# Antibody Fv variants against a Stenotrophomonas HigA antidote protein

Target, a HigA-family addiction module antidote protein from an unclassified Stenotrophomonas: MQTQRRECDETQPPLHPGQILAEDFMGPHRISGRVLACALQVSHSRIFNIVSHRSAITADTALRLARYFNTSPWFWMNLQIRFDLEVAEQQVPHPAVSITPLEPSDDGADDRWDAGAW

Starting Fv: VH: EVQLVESGGGLVQPGGSLRLSCAASGFTFSSYGMNWVRQAPGKGLEWVSWIFWKGRLIYYADSVKGRFTISRDNAKNSLSLQMNSLRDEDTAVYYCARGVFIFGTPTIDVWGQGTTVTVSS VL: DIQMTQSPSSVSASVGDRVTITCRASQGIYNELAWYQQKPGKAPKFLIYAATSLHSGVPSRFSGSGSGTDFTLTISSLQPEDFATYYCLQTIVFPWTFGGGTKVEIK

Backbone model:
Amino acid sequence: MQTQRRECDETQPPLHPGQILAEDFMGPHRISGRVLACALQVSHSRIFNIVSHRSAITADTALRLARYFNTSPWFWMNLQIRFDLEVAEQQVPHPAVSITPLEPSDDGADDRWDAGAW
Amino acid sequence: EVQLVESGGGLVQPGGSLRLSCAASGFTFSSYGMNWVRQAPGKGLEWVSWIFWKGRLIYYADSVKGRFTISRDNAKNSLSLQMNSLRDEDTAVYYCARGVFIFGTPTIDVWGQGTTVTVSS
Amino acid sequence: DIQMTQSPSSVSASVGDRVTITCRASQGIYNELAWYQQKPGKAPKFLIYAATSLHSGVPSRFSGSGSGTDFTLTISSLQPEDFATYYCLQTIVFPWTFGGGTKVEIK
Repeated sequence: MQTQRRECDETQPPLHPGQILAEDFMGPHRISGRVLACALQVSHSRIFNIVSHRSAITADTALRLARYFNTSPWFWMNLQIRFDLEVAEQQVPHPAVSITPLEPSDDGADDRWDAGAW
Repeated sequence: EVQLVESGGGLVQPGGSLRLSCAASGFTFSSYGMNWVRQAPGKGLEWVSWIFWKGRLIYYADSVKGRFTISRDNAKNSLSLQMNSLRDEDTAVYYCARGVFIFGTPTIDVWGQGTTVTVSS
Repeated sequence: DIQMTQSPSSVSASVGDRVTITCRASQGIYNELAWYQQKPGKAPKFLIYAATSLHSGVPSRFSGSGSGTDFTLTISSLQPEDFATYYCLQTIVFPWTFGGGTKVEIK
């Protein structure tokens, strides 16, 4: 009787990269948004929008964060990718489920693709 | 001296559960990402899971998603791996491993000695 | 997921030999590759980070090279303590993936 309502209880909001920046990097080092923006040589509003979850971390911002905090720029970009996909997947069903996958090659007989002198 | 000591391994039947623990000492545990890596008998290394230092950001290998849960207790300097719905292929030595950024490049720099999990009917 | 292909799977060598181990990534990983040494019954030991940089305390006979997709670990003059299995690890994206390992054994 009560089984269907529990499937929704475990949904967590997607983790925005700005939350990691603010709580795991800025907070422990006591760095304000204004101080960070100056250090990264970017506008105060860029940092504010990221830590307020209004803007994505771009590749440019990822490079600056990586330099300042001594991380890989891939760390920041991978956080953004995870967030973007999780947000998109909250559309249930996502429109992509109506797309028919491309059929795999029927490869019992292997015809070589000749790249030649391209 | 940095030390990682795993415990909680043992023999368990398929479909069973087991919780692994890792005691960390000699460093500021809360400042490092932590990993579990496993090695099946006679096989290579397989990365299992990673947890960031605050414990919010977590990643899993596809082979364990939905069955394993990594967690950490920074007050107790401990890392845990809850393993549910165990299968024969989960049989391995499980290593606790410290993650670090070295000049911006992430890697694993310190390993424990491992604890053995055997899943057998 | 990024596949890491190591070759050879094993090599027989004598003390003093030059040994070369390769690791190929299925897509570009820049320089985010590490090398590990593992002796039987022991945990892996960290050797090289960022494809080319030796970890503190690692003998200078070890060297790493490569970037992008093709990487090499070289032991310039094999010593008795170097007989072990060697693994590469990519860390550019999760899931992190190890190569299959290369066993260096005494001839």

The site on the target combined a helical stretch carrying Glu23, Asp24 and Phe25, a short loop from Asn70 to Ser72, and the following helix, which presented Trp74, Phe75, Asn78, Leu79 and Arg82. In the starting design, CDR-H2 reached from the acidic residues across Phe75 to Arg82, CDR-H3 lay along the short loop, and the light chain met Ser72, Trp74 and Asn78.

All structures and outcomes here were computed, with each ranking resting on a predicted interface and none on a laboratory measurement. Each step was compared with the template, meaning the best design up to that point. Residues are numbered sequentially along each chain, without an antibody numbering scheme.

## The aromatic patch and its borders

Step 1 combined heavy-chain Phe52Ser with light-chain Glu32Arg/Ile92Phe and ranked lower than the starting design. Heavy-chain Phe52 had rested against target Asp24, Phe25 and Phe75. Light-chain Glu32 had hydrogen-bonded to target Ser72, while light-chain Ile92 lay against target Trp74 and bonded to Asn78 through its backbone. The variant could not be placed reliably on the target. Removing an aromatic ring, reversing a charge and enlarging a packed side chain were all plausible costs, but their effects could not be separated.

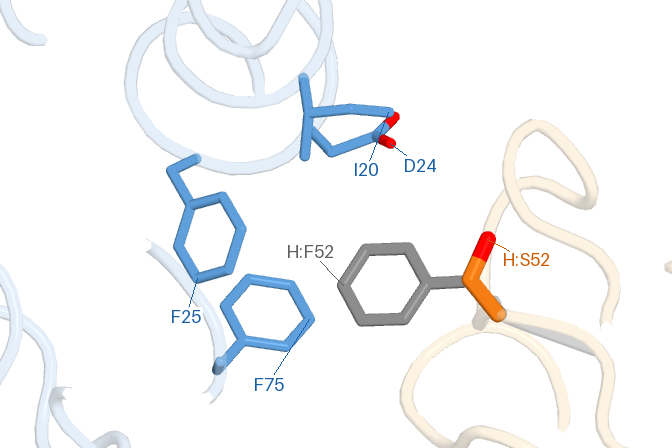
Heavy-chain Phe52Ser overlaid on the template's pose, with the old side chain in gray, the new one in orange, and target Ile20, Asp24, Phe25 and Phe75 in blue. In every panel, a dashed line is a polar contact in that particular model; the text goes by what most predictions agree on, which may be fewer bonds.

Step 2, heavy-chain Gly104Met, was disfavored by the calculation. The glycine backbone had formed hydrogen bonds with target Asn70 and the backbone of Ser72, and the variant gave no dependable binding geometry. Glycine permits close backbone approaches and unusual turns, so CDR-H3, with the sequence it then had, may have been unable to accommodate a side chain here.

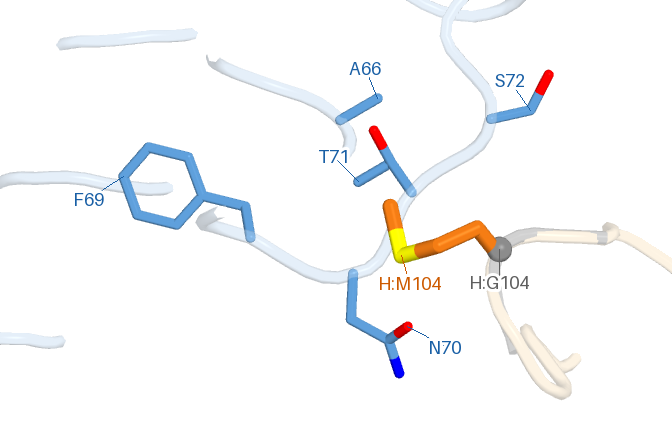
Heavy-chain Gly104Met superimposed on the template's pose, near target Ala66, Asn70, Thr71 and Ser72.

Step 3 paired heavy-chain Arg56Asn with light-chain Ile92Leu, and predicted binding was weaker. Heavy-chain Arg56 had made a salt bridge with target Glu23, which a short, neutral asparagine could not reproduce. Leucine kept light-chain position 92 hydrophobic but changed the branching of the side chain that had met target Trp74. The modelled complex was uncertain, and either edit could have been responsible.

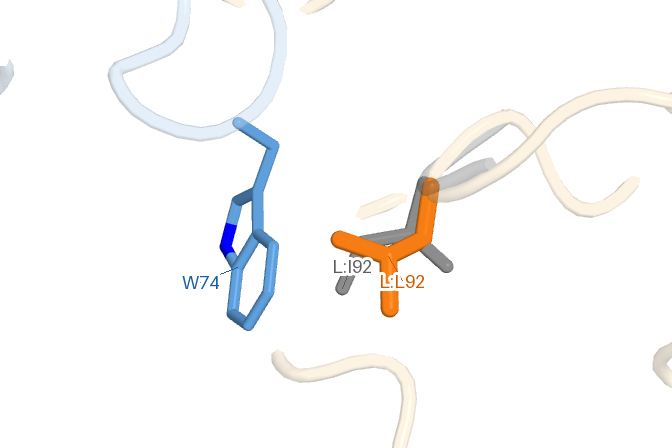
Light-chain Ile92Leu beside target Trp74, overlaid on the template's pose.

In step 4, heavy-chain Lys54Gln/Arg56Tyr with light-chain Ile92Val scored below the template. Heavy-chain Lys54 had lain against target Asp24, close to the salt bridge between heavy-chain Arg56 and target Glu23. The heavy-chain edits therefore stripped positive charge from a loop facing an acidic surface, while valine offered target Trp74 less hydrocarbon. These explanations remained inferences, since no reliable pose emerged.

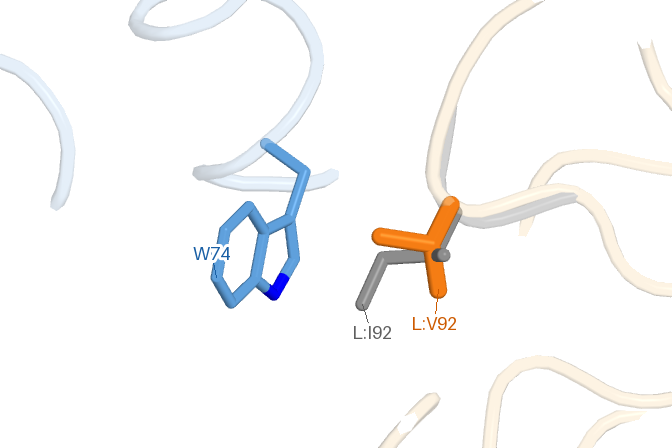
Light-chain Ile92Val placed on the template's pose, with target Trp74.

Step 5 introduced heavy-chain Trp50Met/Gly104Tyr and light-chain Val93Ser, and the combination was expected to hurt. Heavy-chain Trp50 had only grazed target Phe75, as light-chain Val93 had target Asn78, whereas heavy-chain Gly104 had hydrogen-bonded to the target's short loop. A bulky tyrosine might have disturbed that approach, but the prediction was too uncertain to show it. The starting design remained the template.

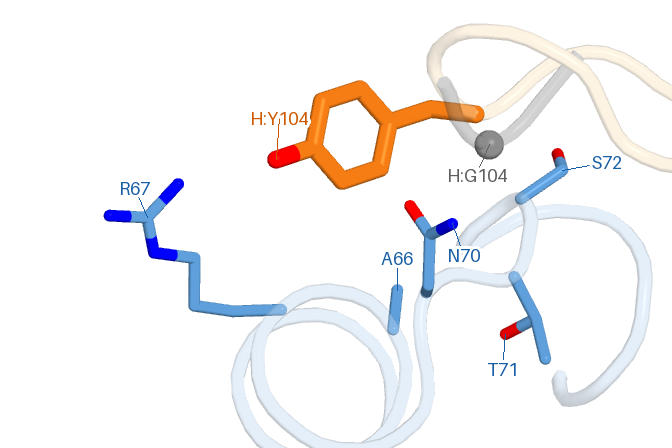
Heavy-chain Gly104Tyr overlaid on the template's pose, among target Ala66, Arg67, Asn70, Thr71 and Ser72.

## CDR-H3 and the Asn70 to Ser72 loop

Step 6, heavy-chain Phe103Gly, ranked higher and became the template. The phenylalanine had made only marginal contact with target Asn70, and the glycine did the same, so the contacts did not explain the gain. Possibly the loop settled more easily with a flexible residue in place of a large ring that had found little to lie against.

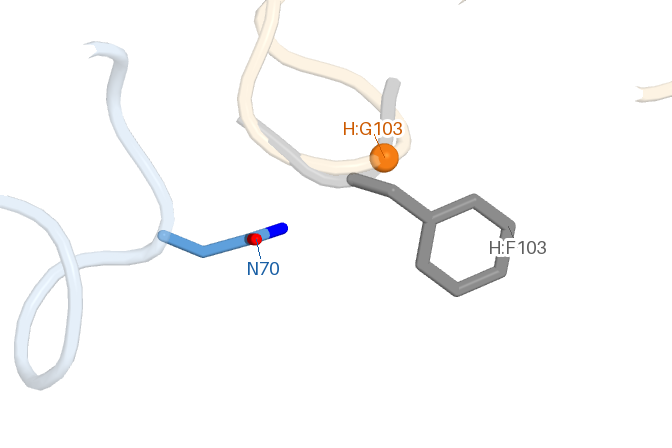
Heavy-chain Phe103Gly next to target Asn70.

Step 7 made heavy-chain Gly104Met/Pro106Ser, which the calculation favored, and both edits were carried forward. Position 104 gave up its backbone hydrogen bonds to target Asn70 and Ser72, and the methionine instead lay against target Ala66 and Arg67. A long, flexible, nonpolar side chain suits an alanine methyl group and the aliphatic part of an arginine. Heavy-chain position 106 brushed target Ser72 both before and after.

The same methionine had been disfavored in step 2, so its effect appeared to depend on its neighbors. Heavy-chain Gly103, Ser106 or both may have loosened the loop enough to let it reach the target helix, although serine could also have contributed independently.

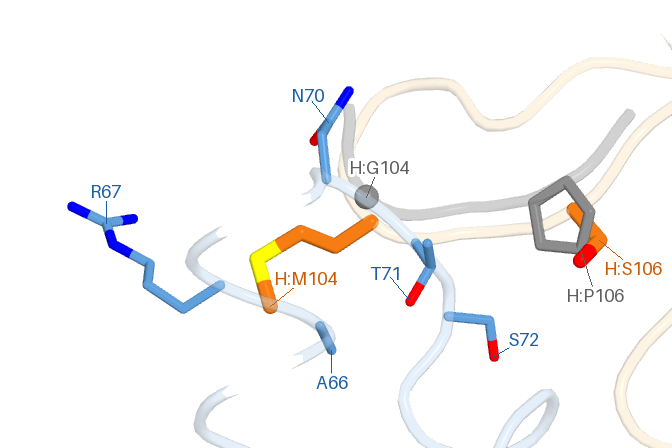
Heavy-chain Gly104Met/Pro106Ser with target Ala66, Arg67, Asn70, Thr71 and Ser72.

## CDR-H2, from the acidic helix to Arg82

With heavy-chain Arg56Lys in step 8, predicted binding was much weaker. In the template, the arginine lay along target Glu23 and formed salt bridges with Glu23 and Asp24. The lysine variant had no trustworthy pose despite keeping the charge. This suggested that the site depended on arginine's reach and its flat guanidinium group, which can share hydrogen bonds between neighboring carboxylates.

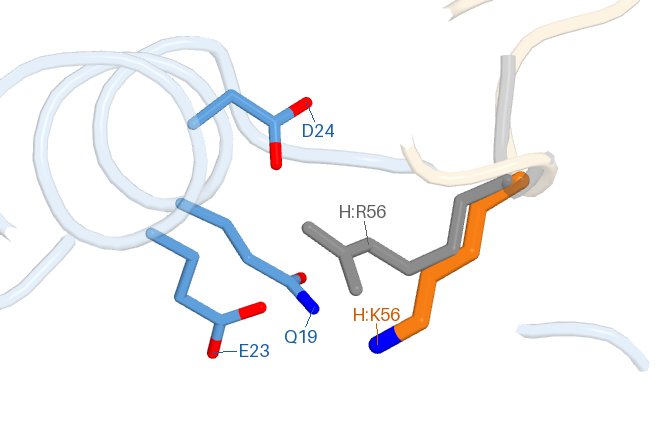
Heavy-chain Arg56Lys superimposed on the template's pose, facing target Gln19, Glu23 and Asp24.

Heavy-chain Trp53Met, in step 9, scored above the template and was kept. Tryptophan had covered target Asp24 and Phe25, while methionine retained only the Asp24 contact. Nearby, heavy-chain Trp50 came to rest on target Phe75, and heavy-chain Lys54 traded a hydrogen bond to the backbone of target Glu23 for one between its own backbone and Asp24. The slimmer side chain may have allowed CDR-H2 as a whole to seat better.

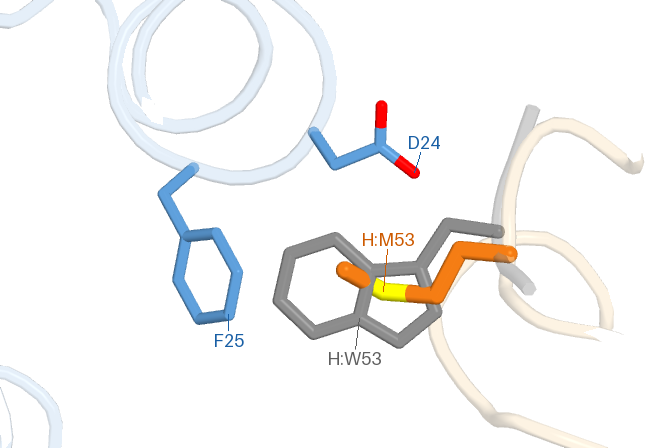
Heavy-chain Trp53Met beside target Asp24 and Phe25.

Step 10, heavy-chain Ile58Glu, ranked lower and was dropped. The isoleucine's backbone hydrogen bond to target Arg82 gave way to a glancing contact, and the new carboxylate formed no salt bridge with it. Heavy-chain Leu57 gained contact with target Arg82, but both it and heavy-chain Trp50 lost their packing against target Phe75, and heavy-chain Arg56 lost its salt bridge to target Asp24. The edit seemed to unsettle its neighbors, even though an acid near an arginine looked complementary.

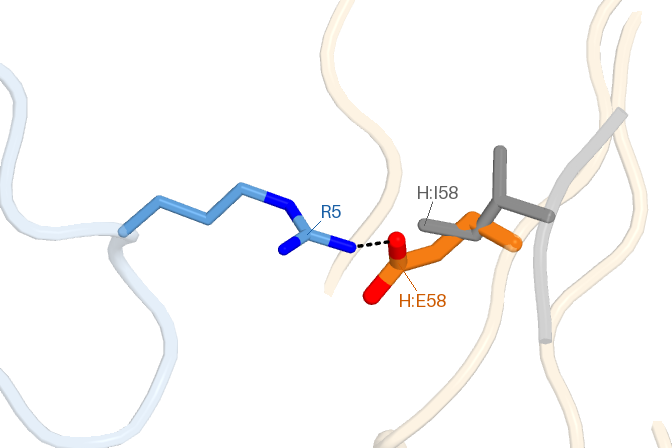
Heavy-chain Ile58Glu shown with target Arg5.

Step 11 made heavy-chain Met53Ser, which was strongly disfavored by the calculation. Methionine had leaned on target Asp24, and with serine the Fv could not be positioned with confidence. Taken with step 9, this suggested that position 53 could do without an aromatic ring but still needed more nonpolar bulk than serine supplied.

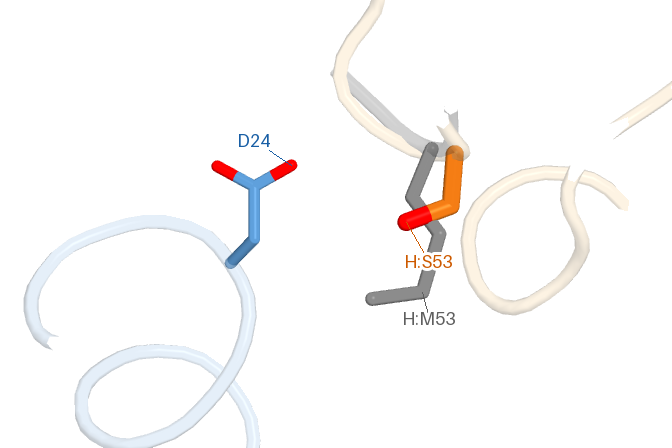
Heavy-chain Met53Ser overlaid on the template's pose, next to target Asp24.

## The heavy-chain loops at the edges of the site

In step 12, heavy-chain Met104Ile scored far below the template. The packing against target Ala66 and Arg67 disappeared, the isoleucine only skimmed target Asn70, Thr71, Ser72 and Pro73, and the Fv shifted on the target. Hydrophobicity alone was apparently insufficient. Isoleucine is shorter and branches next to the backbone, so it may have both fallen short of the helix and constrained the loop.

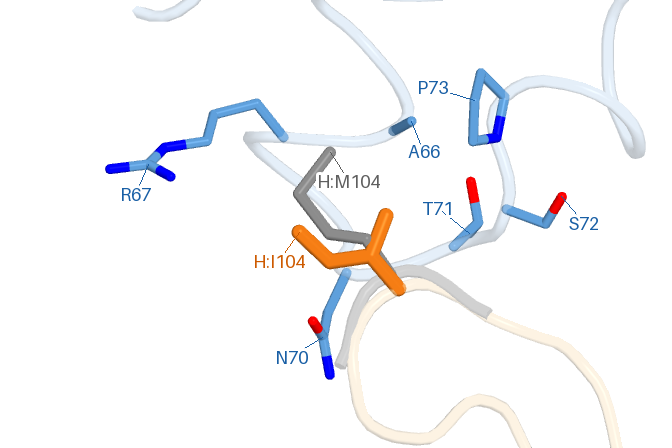
Heavy-chain Met104Ile with target Ala66, Arg67 and the stretch from Asn70 to Pro73.

Step 13 combined heavy-chain Gly33Ala/Met53Leu with light-chain Val93Thr; predicted binding was stronger, and all three edits entered the template. Heavy-chain position 33 had no consistent target contact in either form. Heavy-chain Leu53 met target Asp24 as methionine had, and light-chain Thr93 stayed at the fringe of target Asn78. Heavy-chain Lys54 lost its backbone hydrogen bond to target Asp24. These contacts did not account for the gain, and no single edit could be credited, though leucine fitted the idea of moderate nonpolar bulk at position 53.

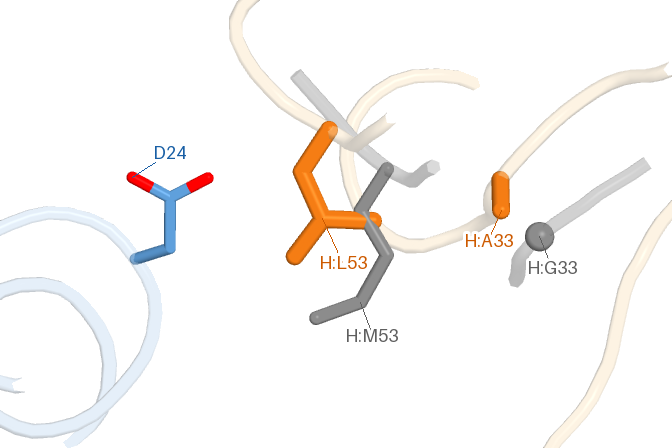
Heavy-chain Gly33Ala/Met53Leu shown with target Asp24.

## Around target Trp74 and Phe75

Step 14, heavy-chain Gly55Trp/Phe101Met, ranked far lower. Heavy-chain Phe101 had rested on target Thr71 and Phe75, whereas heavy-chain Gly55 had no persistent contact with the target. No credible complex was predicted for the variant. Loss of the aromatic packing could have been responsible, as could the effect of a large residue on the shape of CDR-H2.

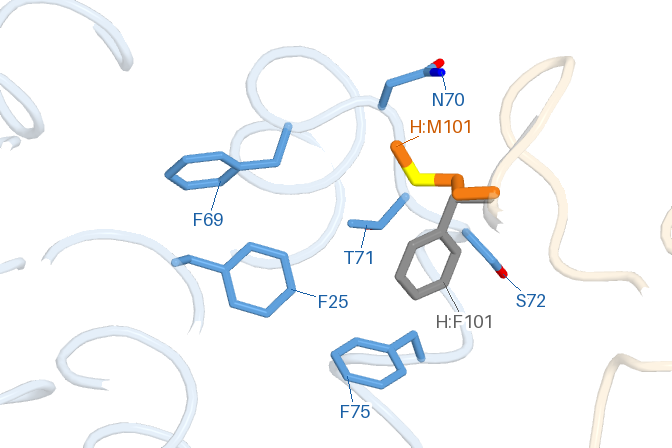
Heavy-chain Phe101Met placed on the template's pose, near target Phe25, Phe69, Thr71 and Phe75.

In step 15, heavy-chain Arg56Asn/Leu57Met with light-chain Ile92Met was expected to hurt severely. The edits removed the arginine that had bridged target Glu23 and Asp24, the leucine that had nestled among target Leu15, Phe75 and Leu79, and the isoleucine beside target Trp74. The resulting pose was unreliable. Step 8 made the loss of arginine a likely contributor, but neither methionine was tested alone.

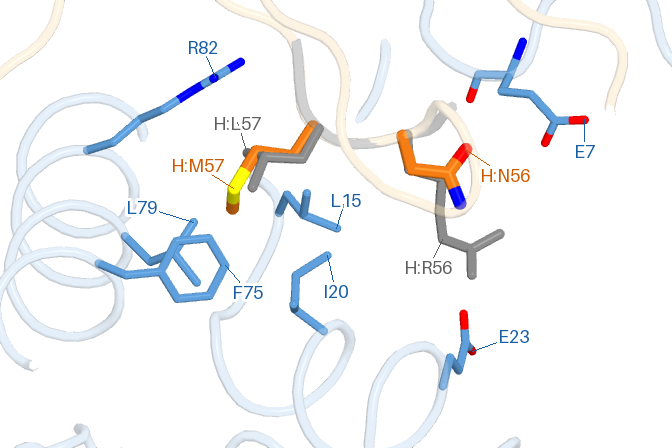
Heavy-chain Arg56Asn/Leu57Met overlaid on the template's pose, with target residues including Leu15, Glu23, Phe75, Leu79 and Arg82.

Step 16 paired heavy-chain Phe101Ser with light-chain Glu32Thr, and the calculation strongly disfavored the result. Heavy-chain Ser101 no longer reached target Phe75 and only brushed Asn70 and Thr71. Light-chain Glu32 had hydrogen-bonded to target Ser72 and lain against Trp74, but threonine held no stable contact. Light-chain Thr93 gained a hydrogen bond to target Asn78, while heavy-chain Arg56 lost its salt bridge to target Asp24. Both new side chains were probably too short to replace what had been removed.

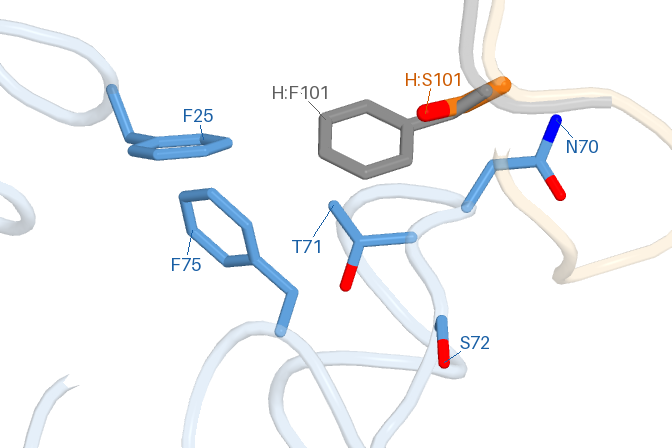
Heavy-chain Phe101Ser with target Phe25, Asn70, Thr71, Ser72 and Phe75.

Step 17, heavy-chain Phe101Ile, scored below the template. Isoleucine kept the contact with target Thr71 but lost the one with Phe75. Heavy-chain Met104 gained a backbone-to-backbone hydrogen bond with target Ser72, and light-chain Glu32 no longer lay against target Trp74. As a single edit, this gave the clearest indication that position 101 benefited from a ring large enough to reach target Phe75.

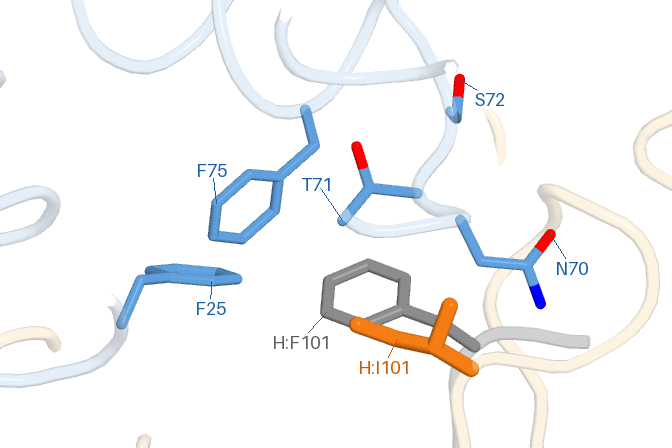
Heavy-chain Phe101Ile among target Phe25, Asn70, Thr71, Ser72 and Phe75.

## The whole interface

The best design of the series was the template from step 13, which ranked far higher than the start and had a confidently predicted interface. Relative to the start, it carried heavy-chain Gly33Ala/Trp53Leu/Phe103Gly/Gly104Met/Pro106Ser and light-chain Val93Thr.

Final Fv: VH: EVQLVESGGGLVQPGGSLRLSCAASGFTFSSYAMNWVRQAPGKGLEWVSWIFLKGRLIYYADSVKGRFTISRDNAKNSLSLQMNSLRDEDTAVYYCARGVFIGMTSTIDVWGQGTTVTVSS VL: DIQMTQSPSSVSASVGDRVTITCRASQGIYNELAWYQQKPGKAPKFLIYAATSLHSGVPSRFSGSGSGTDFTLTISSLQPEDFATYYCLQTITFPWTFGGGTKVEIK

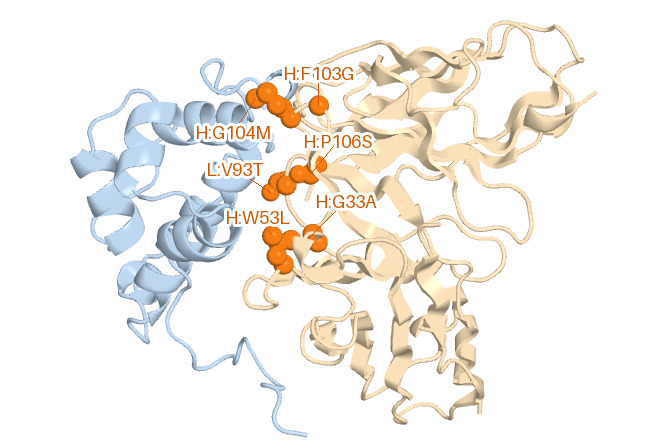
The final complex, with the target in pale blue, the Fv in pale orange, and side chains that differ from the start as orange spheres.

The predictions favored a binder that surrounded target Phe75 with hydrophobic side chains: aromatic rings at heavy-chain positions 50, 52 and 101, and leucine at 57. Beside this core, light-chain Tyr30, Glu32 and Ile92 covered target Trp74, with the glutamate also bonding to target Ser72. Heavy-chain Tyr59 and the backbone of heavy-chain Ile58 held target Arg82. Of these positions, only heavy-chain 58 and 101 were edited alone, so the preferences at the others were less certain.

At target Glu23 and Asp24, the calculation favored arginine at heavy-chain position 56 and a medium-sized nonpolar residue, methionine or leucine, at 53. Toward target Ala66 and Arg67, it favored methionine at heavy-chain position 104, in a loop that also carried Gly103 and Ser106. The choices to avoid, all on the heavy chain, were serine at 53, glutamate at 58 and loss of the ring at 101, along with swaps that kept charge or hydrophobicity but changed reach and shape, such as lysine at 56 and isoleucine at 104.